# Side-chain swaps in a minibinder against a mycobacterial heme peroxidase

This site on a heme peroxidase from Mycobacteriaceae poses a mixed chemical problem. Aromatic and aliphatic side chains on its helices lie among arginines and polar loops, so a binder must cover greasy surface while accommodating charge and exposed backbone. All structures and binding effects here are computed estimates, still to be confirmed by experiment.

Target sequence: MNSEIEQPGEVARVPGDEYPNSLALCMIDAMYVTGARHLTVENIVARYRAFRAGQGGNADRDGVPELLANIAAVGGPYQWAADIGNRRPTSTAKNAPLRAVALAEIAQQFSALGIATAADLRAVAEDDELSAEVQRVWCAIPGQRSGFSWRYLLMLVQPPSLRVAPPDAETA

Starting binder, 77 residues: GTVKDFFANPKQRKRFKKLYKELKKNKKEEVKYELAESSDTSEEAIKDIKADYEEDLKYQIARMFQFMVAEFLKENQ

The two are predicted to dock like this:
Amino acid sequence: MNSEIEQPGEVARVPGDEYPNSLALCMIDAMYVTGARHLTVENIVARYRAFRAGQGGNADRDGVPELLANIAAVGGPYQWAADIGNRRPTSTAKNAPLRAVALAEIAQQFSALGIATAADLRAVAEDDELSAEVQRVWCAIPGQRSGFSWRYLLMLVQPPSLRVAPPDAETA
Amino acid sequence: GTVKDFFANPKQRKRFKKLYKELKKNKKEEVKYELAESSDTSEEAIKDIKADYEEDLKYQIARMFQFMVAEFLKENQ
Repeated sequence: MNSEIEQPGEVARVPGDEYPNSLALCMIDAMYVTGARHLTVENIVARYRAFRAGQGGNADRDGVPELLANIAAVGGPYQWAADIGNRRPTSTAKNAPLRAVALAEIAQQFSALGIATAADLRAVAEDDELSAEVQRVWCAIPGQRSGFSWRYLLMLVQPPSLRVAPPDAETA
Repeated sequence: GTVKDFFANPKQRKRFKKLYKELKKNKKEEVKYELAESSDTSEEAIKDIKADYEEDLKYQIARMFQFMVAEFLKENQ
């Protein structure tokens, strides 16, 4: 029996890797989204996953504590940049920190705010005051002031329940 | 239809256009970085790098749009 009212059809899934239950991988992806090709981000994620698998862990469930432990185990954020991430800075400004350094710093700040898991961040997103506070912390990172990577981070932690193709930007 | 309502909403259209422009700006900066680090300065290499970033823009737009529509639909349930 079909509906008498026109229903939206099922949307095609957007190709790509998904890790909505790993705040660690989501933060890595969002920190690099404005400084790397998608393939570069995929390779960073793969290296993080390989490192975590070698420790007997599961990167796809890592939160802030595991990310901080990973950065420490590698030897700090500069060594993390060398081994897992890369050495791209957060912006073209002369003294902008490496994205790996900013990642370590924001992970520490999320820890201080009690944000450990993807579920924690989703709960924050439901509270306008908390969301504004965490957004301010994220957007204080040099090169992230526009809020683009923050909104991207929130997208990444969403469960994959609905997807739609975007309109052409030229015709929208 | 709820997706149709998304596109009819001027606030959502403005947000989408702003994010699209920001993504394009970021991709232009990424191209600049890659060209500065590349040892191959041939016209063909430059064209290939730009084409790769244009394709990447499409992927990132699709991921961004997904989030915006999902958020809009959630708020209108």

The binder meets the target mainly through its second and third helices. Each variant is built on and compared with the template, the best design up to that point.

## p.Glu30Asn, p.Glu37Gln, p.Ser38Arg and p.Phe67Tyr

With Asn30, Gln37, Arg38 and Tyr67 in the binder, computed binding goes up sharply, and this variant becomes the template. In helix 2, Glu30 only rested against target Thr34 and Gly35, whereas Asn30 hydrogen-bonds to the Thr34 backbone and to target Arg88. Gln37 gives up a salt bridge to that arginine, and the binder's loop residue Arg38 finds no stable partner. In helix 3, Tyr67 keeps target Met155 and trades Leu154 for Val14 and Leu156 as the pose shifts. The new hydrogen bonds plausibly help, but this variant cannot apportion the credit.

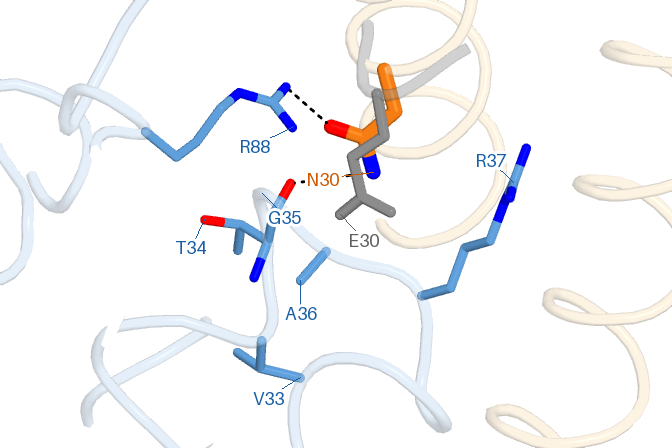
The p.Glu30Asn swap beside target Thr34, Gly35 and Arg88, with the old side chain gray, the new one orange and target residues blue. Here and below, any dashes link polar atoms that lie close in one sampled model; the discussion ignores those that don't recur across predictions.

## p.Phe7Tyr, p.Glu22Asp, p.Tyr59Lys and p.Arg63Lys

The variant carrying Tyr7, Asp22, Lys59 and Lys63 scores below the template. Binder Arg63 formed a salt bridge with target Asp29 and hydrogen bonds to Tyr152 and the backbone of Pro15 and Asp17; lysine merely lies against target Met155. Lys59 loses the tyrosine's hydrogen bonds to target Gly16 and Glu42, and the shorter Asp22 loses target Phe148 and a salt bridge to Arg151. Together these losses probably outweigh Tyr7's new bond to the target Ala165 backbone.

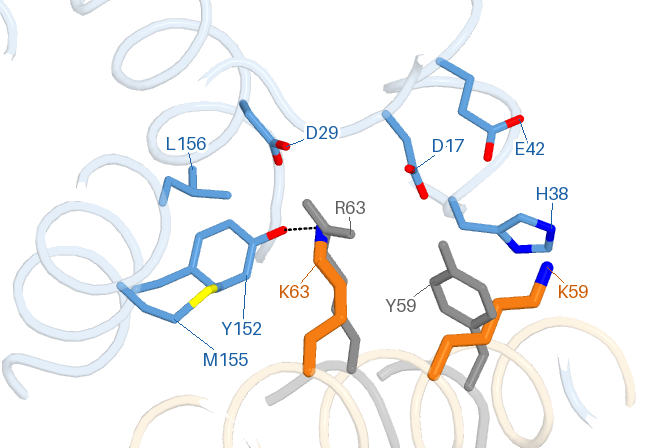
The p.Arg63Lys and p.Tyr59Lys swaps among target Asp29, His38, Glu42, Tyr152 and Met155.

## p.Leu19Arg

Arginine at binder position 19 sends computed binding far down. This helix 2 leucine covered target Phe148, while its replacement leaves the ring and approaches target Arg151. Lost hydrophobic contact and repulsion between like charges are both likely costs.

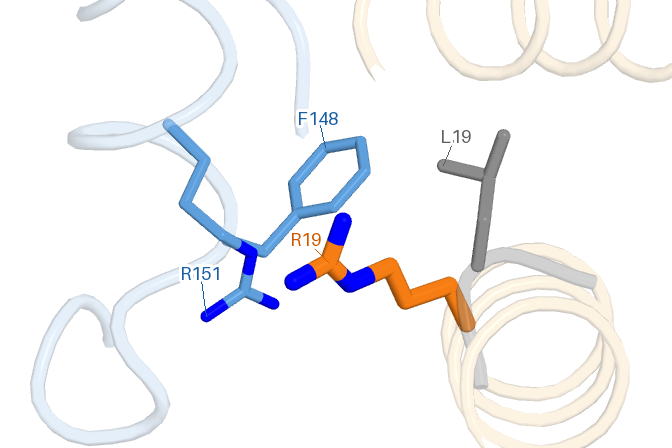
The p.Leu19Arg swap next to target Phe148 and Arg151.

## p.Gln37Glu and p.Tyr59Leu

Pairing Glu37 with Leu59 gives a binder that underperforms badly in silico. Leucine still touches target Pro15, but loses His38 and has no hydroxyl to bond with target Gly16 or Glu42. The restored glutamate only grazes target Arg88, and binder Asn30 loses its bond to that residue. Either swap could be responsible.

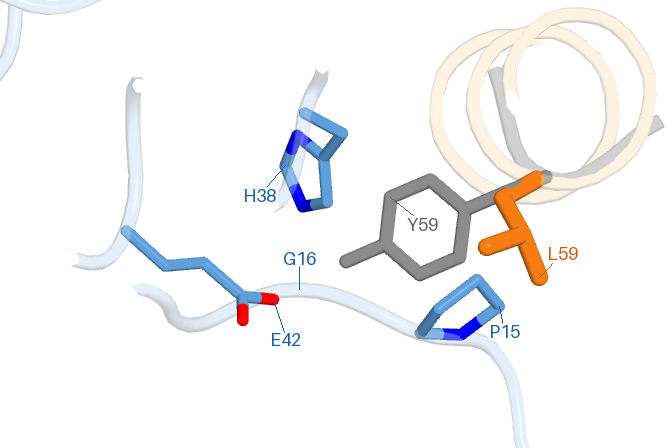
The p.Tyr59Leu swap with target Pro15, Gly16, His38 and Glu42.

## p.Arg63Phe and p.Tyr67Leu

Phe63 and Leu67 together leave the binder scoring far below the template. Phenylalanine lies against target Pro15, Tyr152 and Met155 but cannot reproduce the arginine's polar bonds. Leu67 contacts target Arg151 and Met155, giving up Val14 and Leu156. The pose also moves, separating binder Leu19 from target Phe148, so the damage may extend beyond the swapped positions.

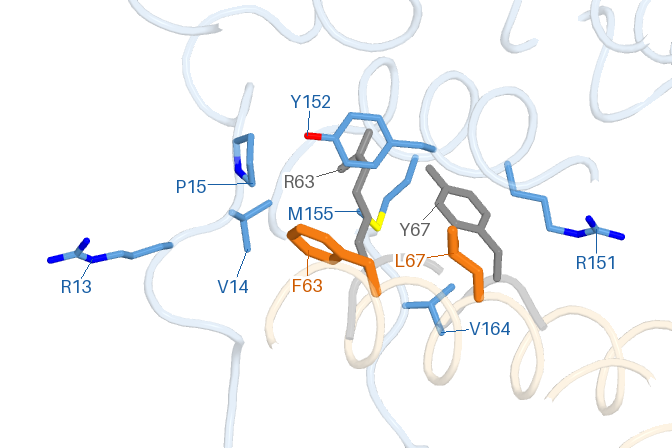
The p.Arg63Phe and p.Tyr67Leu swaps near target Pro15, Arg151, Tyr152 and Met155, with the old binder laid onto the new pose.

## p.Asn30Glu

Returning binder position 30 to glutamate lowers computed binding steeply. The residue still touches target Thr34, but its hydrogen bonds to that backbone and to target Arg88 disappear, along with the Gly35 contact. This swap isolates Asn30 as important. An acid might seem the natural partner for a nearby arginine, yet the shorter amide, which both donates and accepts hydrogen bonds, apparently fits this loop better.

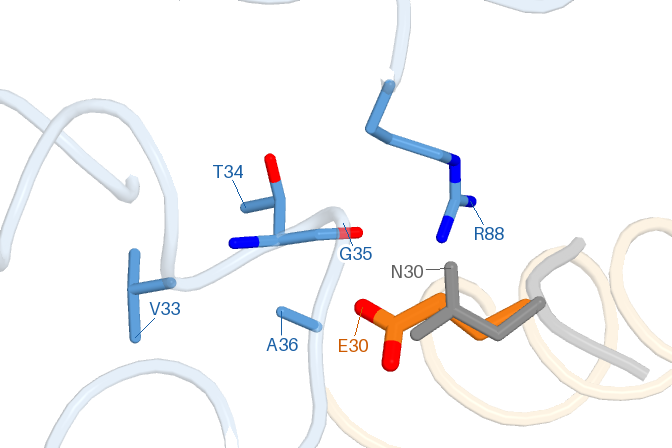
The p.Asn30Glu swap beside target Thr34, Gly35 and Arg88.

## p.Arg15Glu and p.Asp48Lys

The binder with Glu15 and Lys48 outperforms the template in silico and replaces it. Arg15, in helix 2, only brushed target Met155, whereas Glu15 forms a salt bridge with target Arg151. In the shifted pose, binder Leu19 and Glu71 also reach that arginine, while binder Lys18 no longer crowds it and Glu22 loses its bridge to it. Position 48 has no steady contact either way, so better charge matching around Arg151 is the likelier explanation.

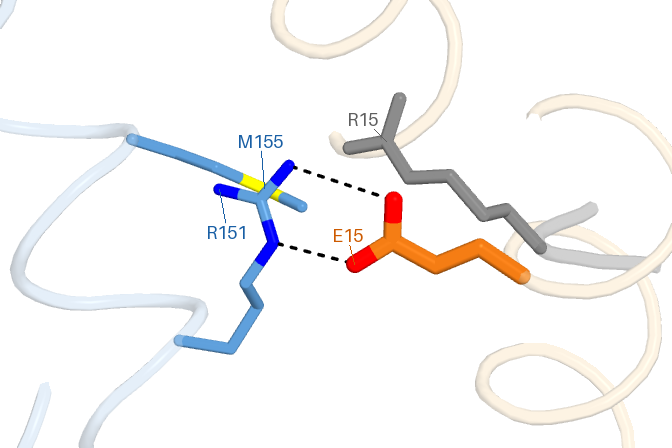
The p.Arg15Glu swap with target Arg151 and Met155.

## p.Leu19Arg and p.Tyr67Glu

When Arg19 and Glu67 enter the binder together, computed binding drops a long way. Arg19 again abandons target Phe148 and puts positive charge beside target Arg151. Glu67 pairs with Arg151, but loses the tyrosine's contacts with target Val14, Met155 and Leu156, and binder Glu15 loses its salt bridge as the pose changes. The new ion pair appears to be poor compensation.

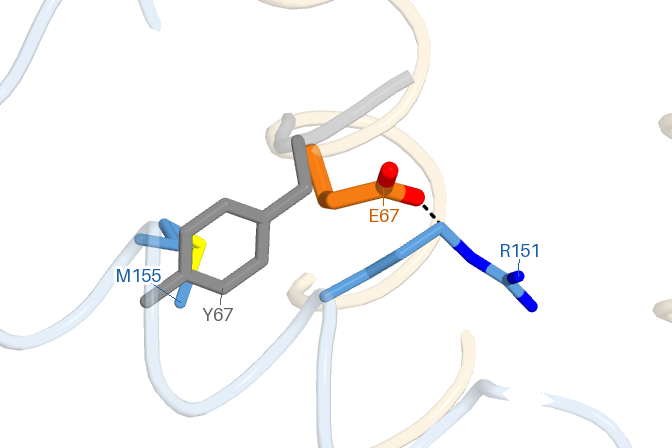
The p.Tyr67Glu swap near target Arg151 and Met155, with the old binder laid onto the new pose.

## p.Glu15Asp, p.Lys17Phe, p.Tyr33Arg and p.Tyr53Phe

A binder combining Asp15, Phe17, Arg33 and Phe53 scores far below the template. Asp15 seems too short to hold the salt bridge to target Arg151. Binder Tyr33 lay against target Arg88 and Pro89; arginine instead brings like charge to Arg88, which loses its bond to binder Asn30. Phe17 picks up target Ala172, and Phe53 stays on target Arg37. Positions 15 and 33 are the main suspects, though neither is tested alone.

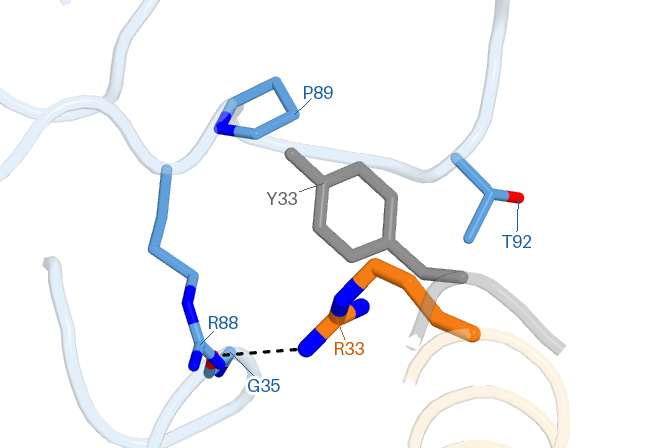
The p.Tyr33Arg swap beside target Arg88 and Pro89.

## p.Asp52Leu

Leucine at binder position 52 leaves computed binding essentially unchanged, and the template stays. Both side chains rest against target Arg37 from helix 3, suggesting that this contact does not require a negative charge.

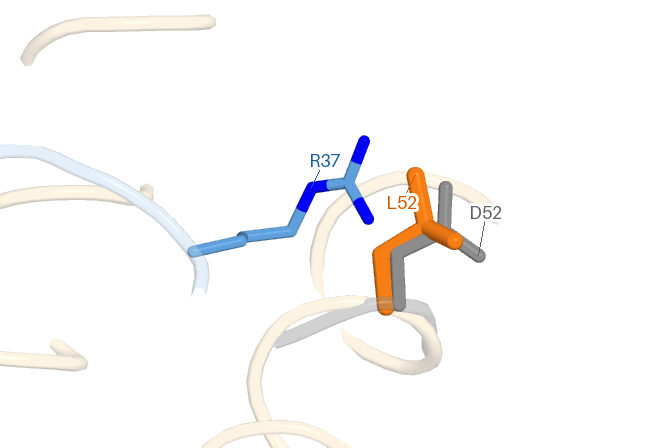
The p.Asp52Leu swap against target Arg37.

## p.Ile61Met

With methionine at binder position 61, computed binding goes up, and the variant becomes the template. Isoleucine had no lasting contact from this helix 3 position, but the longer, flexible methionine reaches target Phe148. The pose adjusts too: binder Glu34 regains a salt bridge to target Arg37, and binder Tyr53 bonds to that residue's backbone. The gain belongs to this swap, probably through both ring coverage and the reseating.

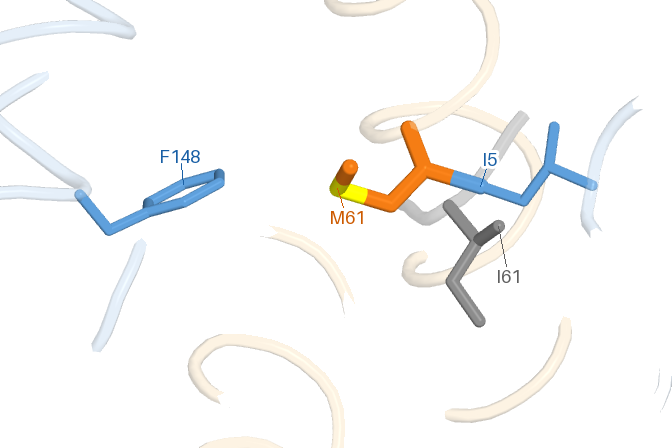
The p.Ile61Met swap with target Phe148 and Ile5.

## p.Asp52Tyr

Tyrosine at binder position 52 underperforms in silico. Asp52, which in this template forms a salt bridge with target Arg37, gives way to a ring that touches target Val11 and Arg37 and bonds to the His38 backbone. However, the pose shifts, and binder Asn26 and Tyr53 lose their bonds to the target backbone. Since leucine was tolerated earlier, the ring's bulk may matter more than the missing charge.

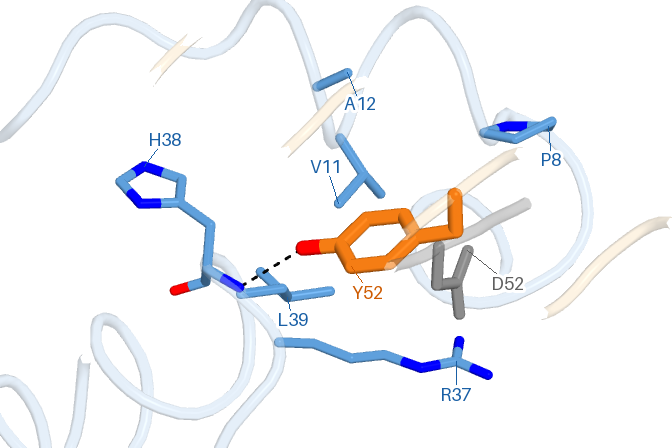
The p.Asp52Tyr swap among target Val11, Arg37 and His38.

## p.Glu54Lys and p.Tyr67Phe

The Lys54 and Phe67 variant scores level with the template and is not kept. Binder position 54 makes no steady contact with either charge. Phe67 covers target Leu154, Met155 and Gln158 just as tyrosine does, so the hydroxyl looks dispensable in this pose.

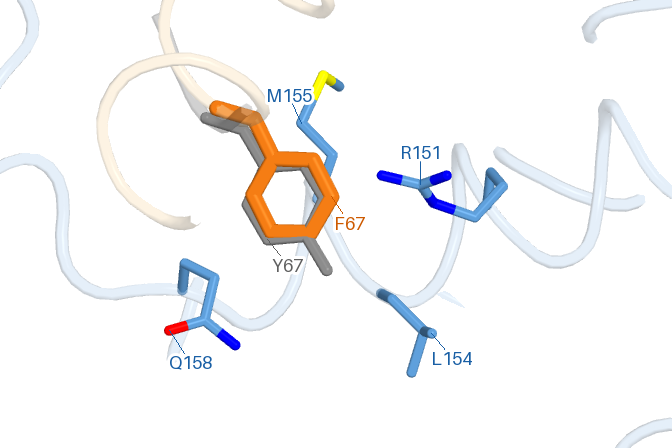
The p.Tyr67Phe swap against target Leu154, Met155 and Gln158.

## p.Phe16Met

Computed binding goes down with methionine at binder position 16. The phenylalanine only skimmed target Ile5, and methionine has no stable contact, which hardly explains the drop. The ring may instead support the binder's own fold, since distant binder Tyr53 loses its hold on target Ala36 and the Arg37 backbone.

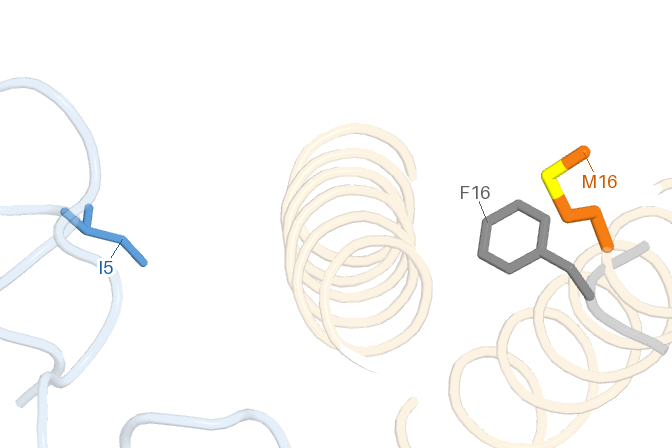
The p.Phe16Met swap near target Ile5.

## p.Val3Ala and p.Glu22Lys

Ala3 with Lys22 makes no appreciable difference to computed binding, so the template stands. Binder position 3, in helix 1, has no steady contact before or after. Glu22 was only loosely in touch with target Ser146 and Phe148, and Lys22's new bond to the Ser146 backbone brings no net gain.

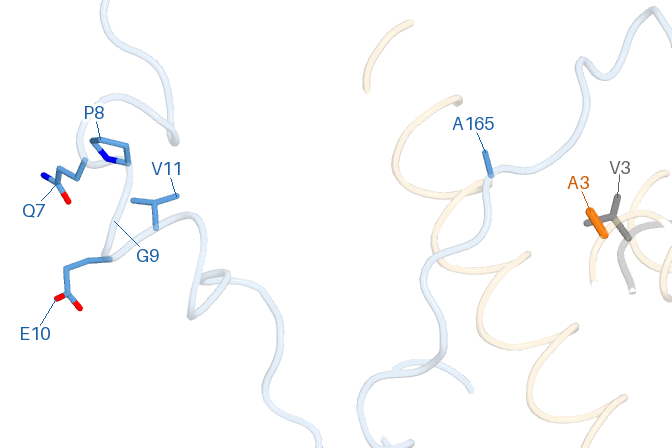
The p.Val3Ala swap with target Gln7 through Val11 and Ala165.

## p.Val3Tyr, p.Lys58Ile, p.Gln60Leu and p.Met68Tyr

Introducing Tyr3, Ile58, Leu60 and Tyr68 puts the binder's score below the template's. Positions 3 and 58 remain without stable partners, position 68 still only grazes target Arg151, and Leu60 adds target Val33 to its Tyr152 contact. These local changes do not account for the decline. The shifted pose may, as it breaks the salt bridge from binder Glu34 to target Arg37.

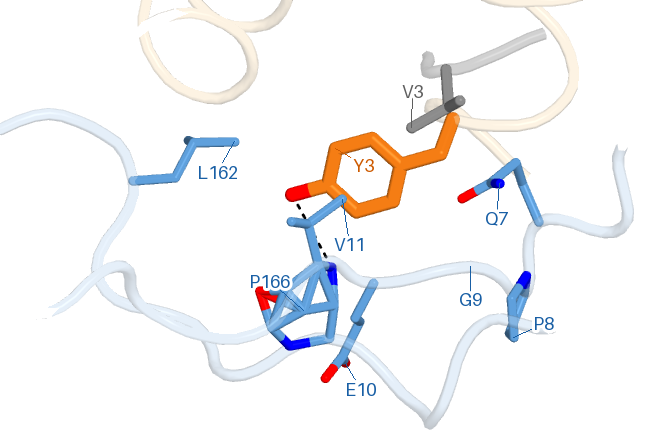
The p.Val3Tyr swap with target Gln7 through Val11, Leu162 and Pro166.

## p.Lys48Ser, p.Ile49Tyr, p.Phe65Ser and p.Tyr67Leu

With Ser48, Tyr49, Ser65 and Leu67, the binder falls far below the template in silico. Leu67 retains target Met155 but loses Leu154 and Gln158, while positions 48 and 49 lose their marginal contact with target Arg37. Position 65 has no steady target contact either way, though removing its ring could loosen the binder's core. The pose moves, and the causes cannot be separated.

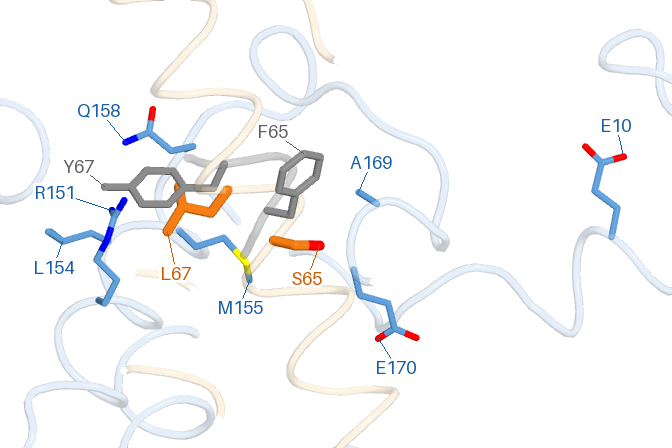
The p.Tyr67Leu and p.Phe65Ser swaps, with target residues including Leu154, Met155 and Gln158.

## p.Tyr20Gln, p.Asn26Thr, p.Met68Glu and p.Ala70Trp

The combination of Gln20, Thr26, Glu68 and Trp70 takes computed binding sharply down. Glu68 gains a salt bridge to target Arg151, and Trp70 spreads over target Gln158, Leu162 and Arg163. Meanwhile Gln20 loses target Ile5, Thr26 loses the bond to the target Thr34 backbone, and the altered pose pulls binder Met61 off target Phe148. The added contacts seem to be worth less than those lost.

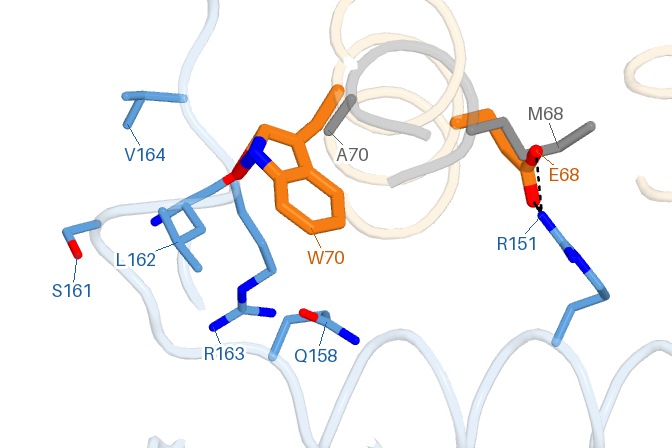
The p.Ala70Trp and p.Met68Glu swaps near target Arg151, Gln158, Leu162 and Arg163.

## The resulting design

The best design carries p.Arg15Glu, p.Glu30Asn, p.Glu37Gln, p.Ser38Arg, p.Asp48Lys, p.Ile61Met and p.Phe67Tyr. Its computed binding is far above that of the starting binder, and its interface is predicted with confidence.

Final sequence: GTVKDFFANPKQRKEFKKLYKELKKNKKENVKYELAQRSDTSEEAIKKIKADYEEDLKYQMARMFQYMVAEFLKENQ

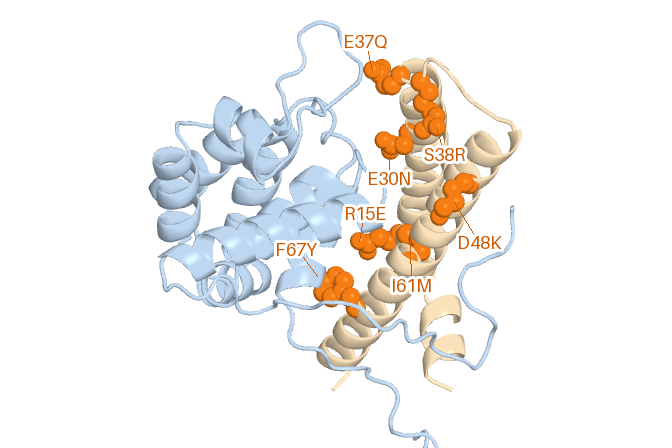
The whole final complex, with the target pale blue, the binder pale orange and side chains that differ from the start as orange spheres.

## What this target wants

The predictions favor hydrophobic cover for target Phe148, supplied by binder Leu19, Leu23, Met61 and Met64, and an amide at binder position 30 that bonds to the target Thr34 backbone and Arg88. Single swaps support Leu19, Asn30 and Met61 directly, along with Phe16, whose role is unclear.

Combined swaps point less firmly to a glutamate at binder position 15, long enough to reach target Arg151, and to either aromatic ring, Tyr or Phe, at position 67 over target Leu154 and Met155. They also argue for keeping binder Asn26, Tyr33, Tyr59 and Arg63. Around target Arg37 and His38, the modelled interface uses binder Glu34, Asp52, Tyr53 and Asp56, with leucine tolerated at 52.

The predictions disfavor arginine at binder position 19 and probably 33, where it faces a target arginine, as well as glutamate at 30 and tyrosine at 52. Above all, they warn against adding a salt bridge or a large side chain at the expense of the Phe148 packing and the hydrogen bonds to the target's loop backbone.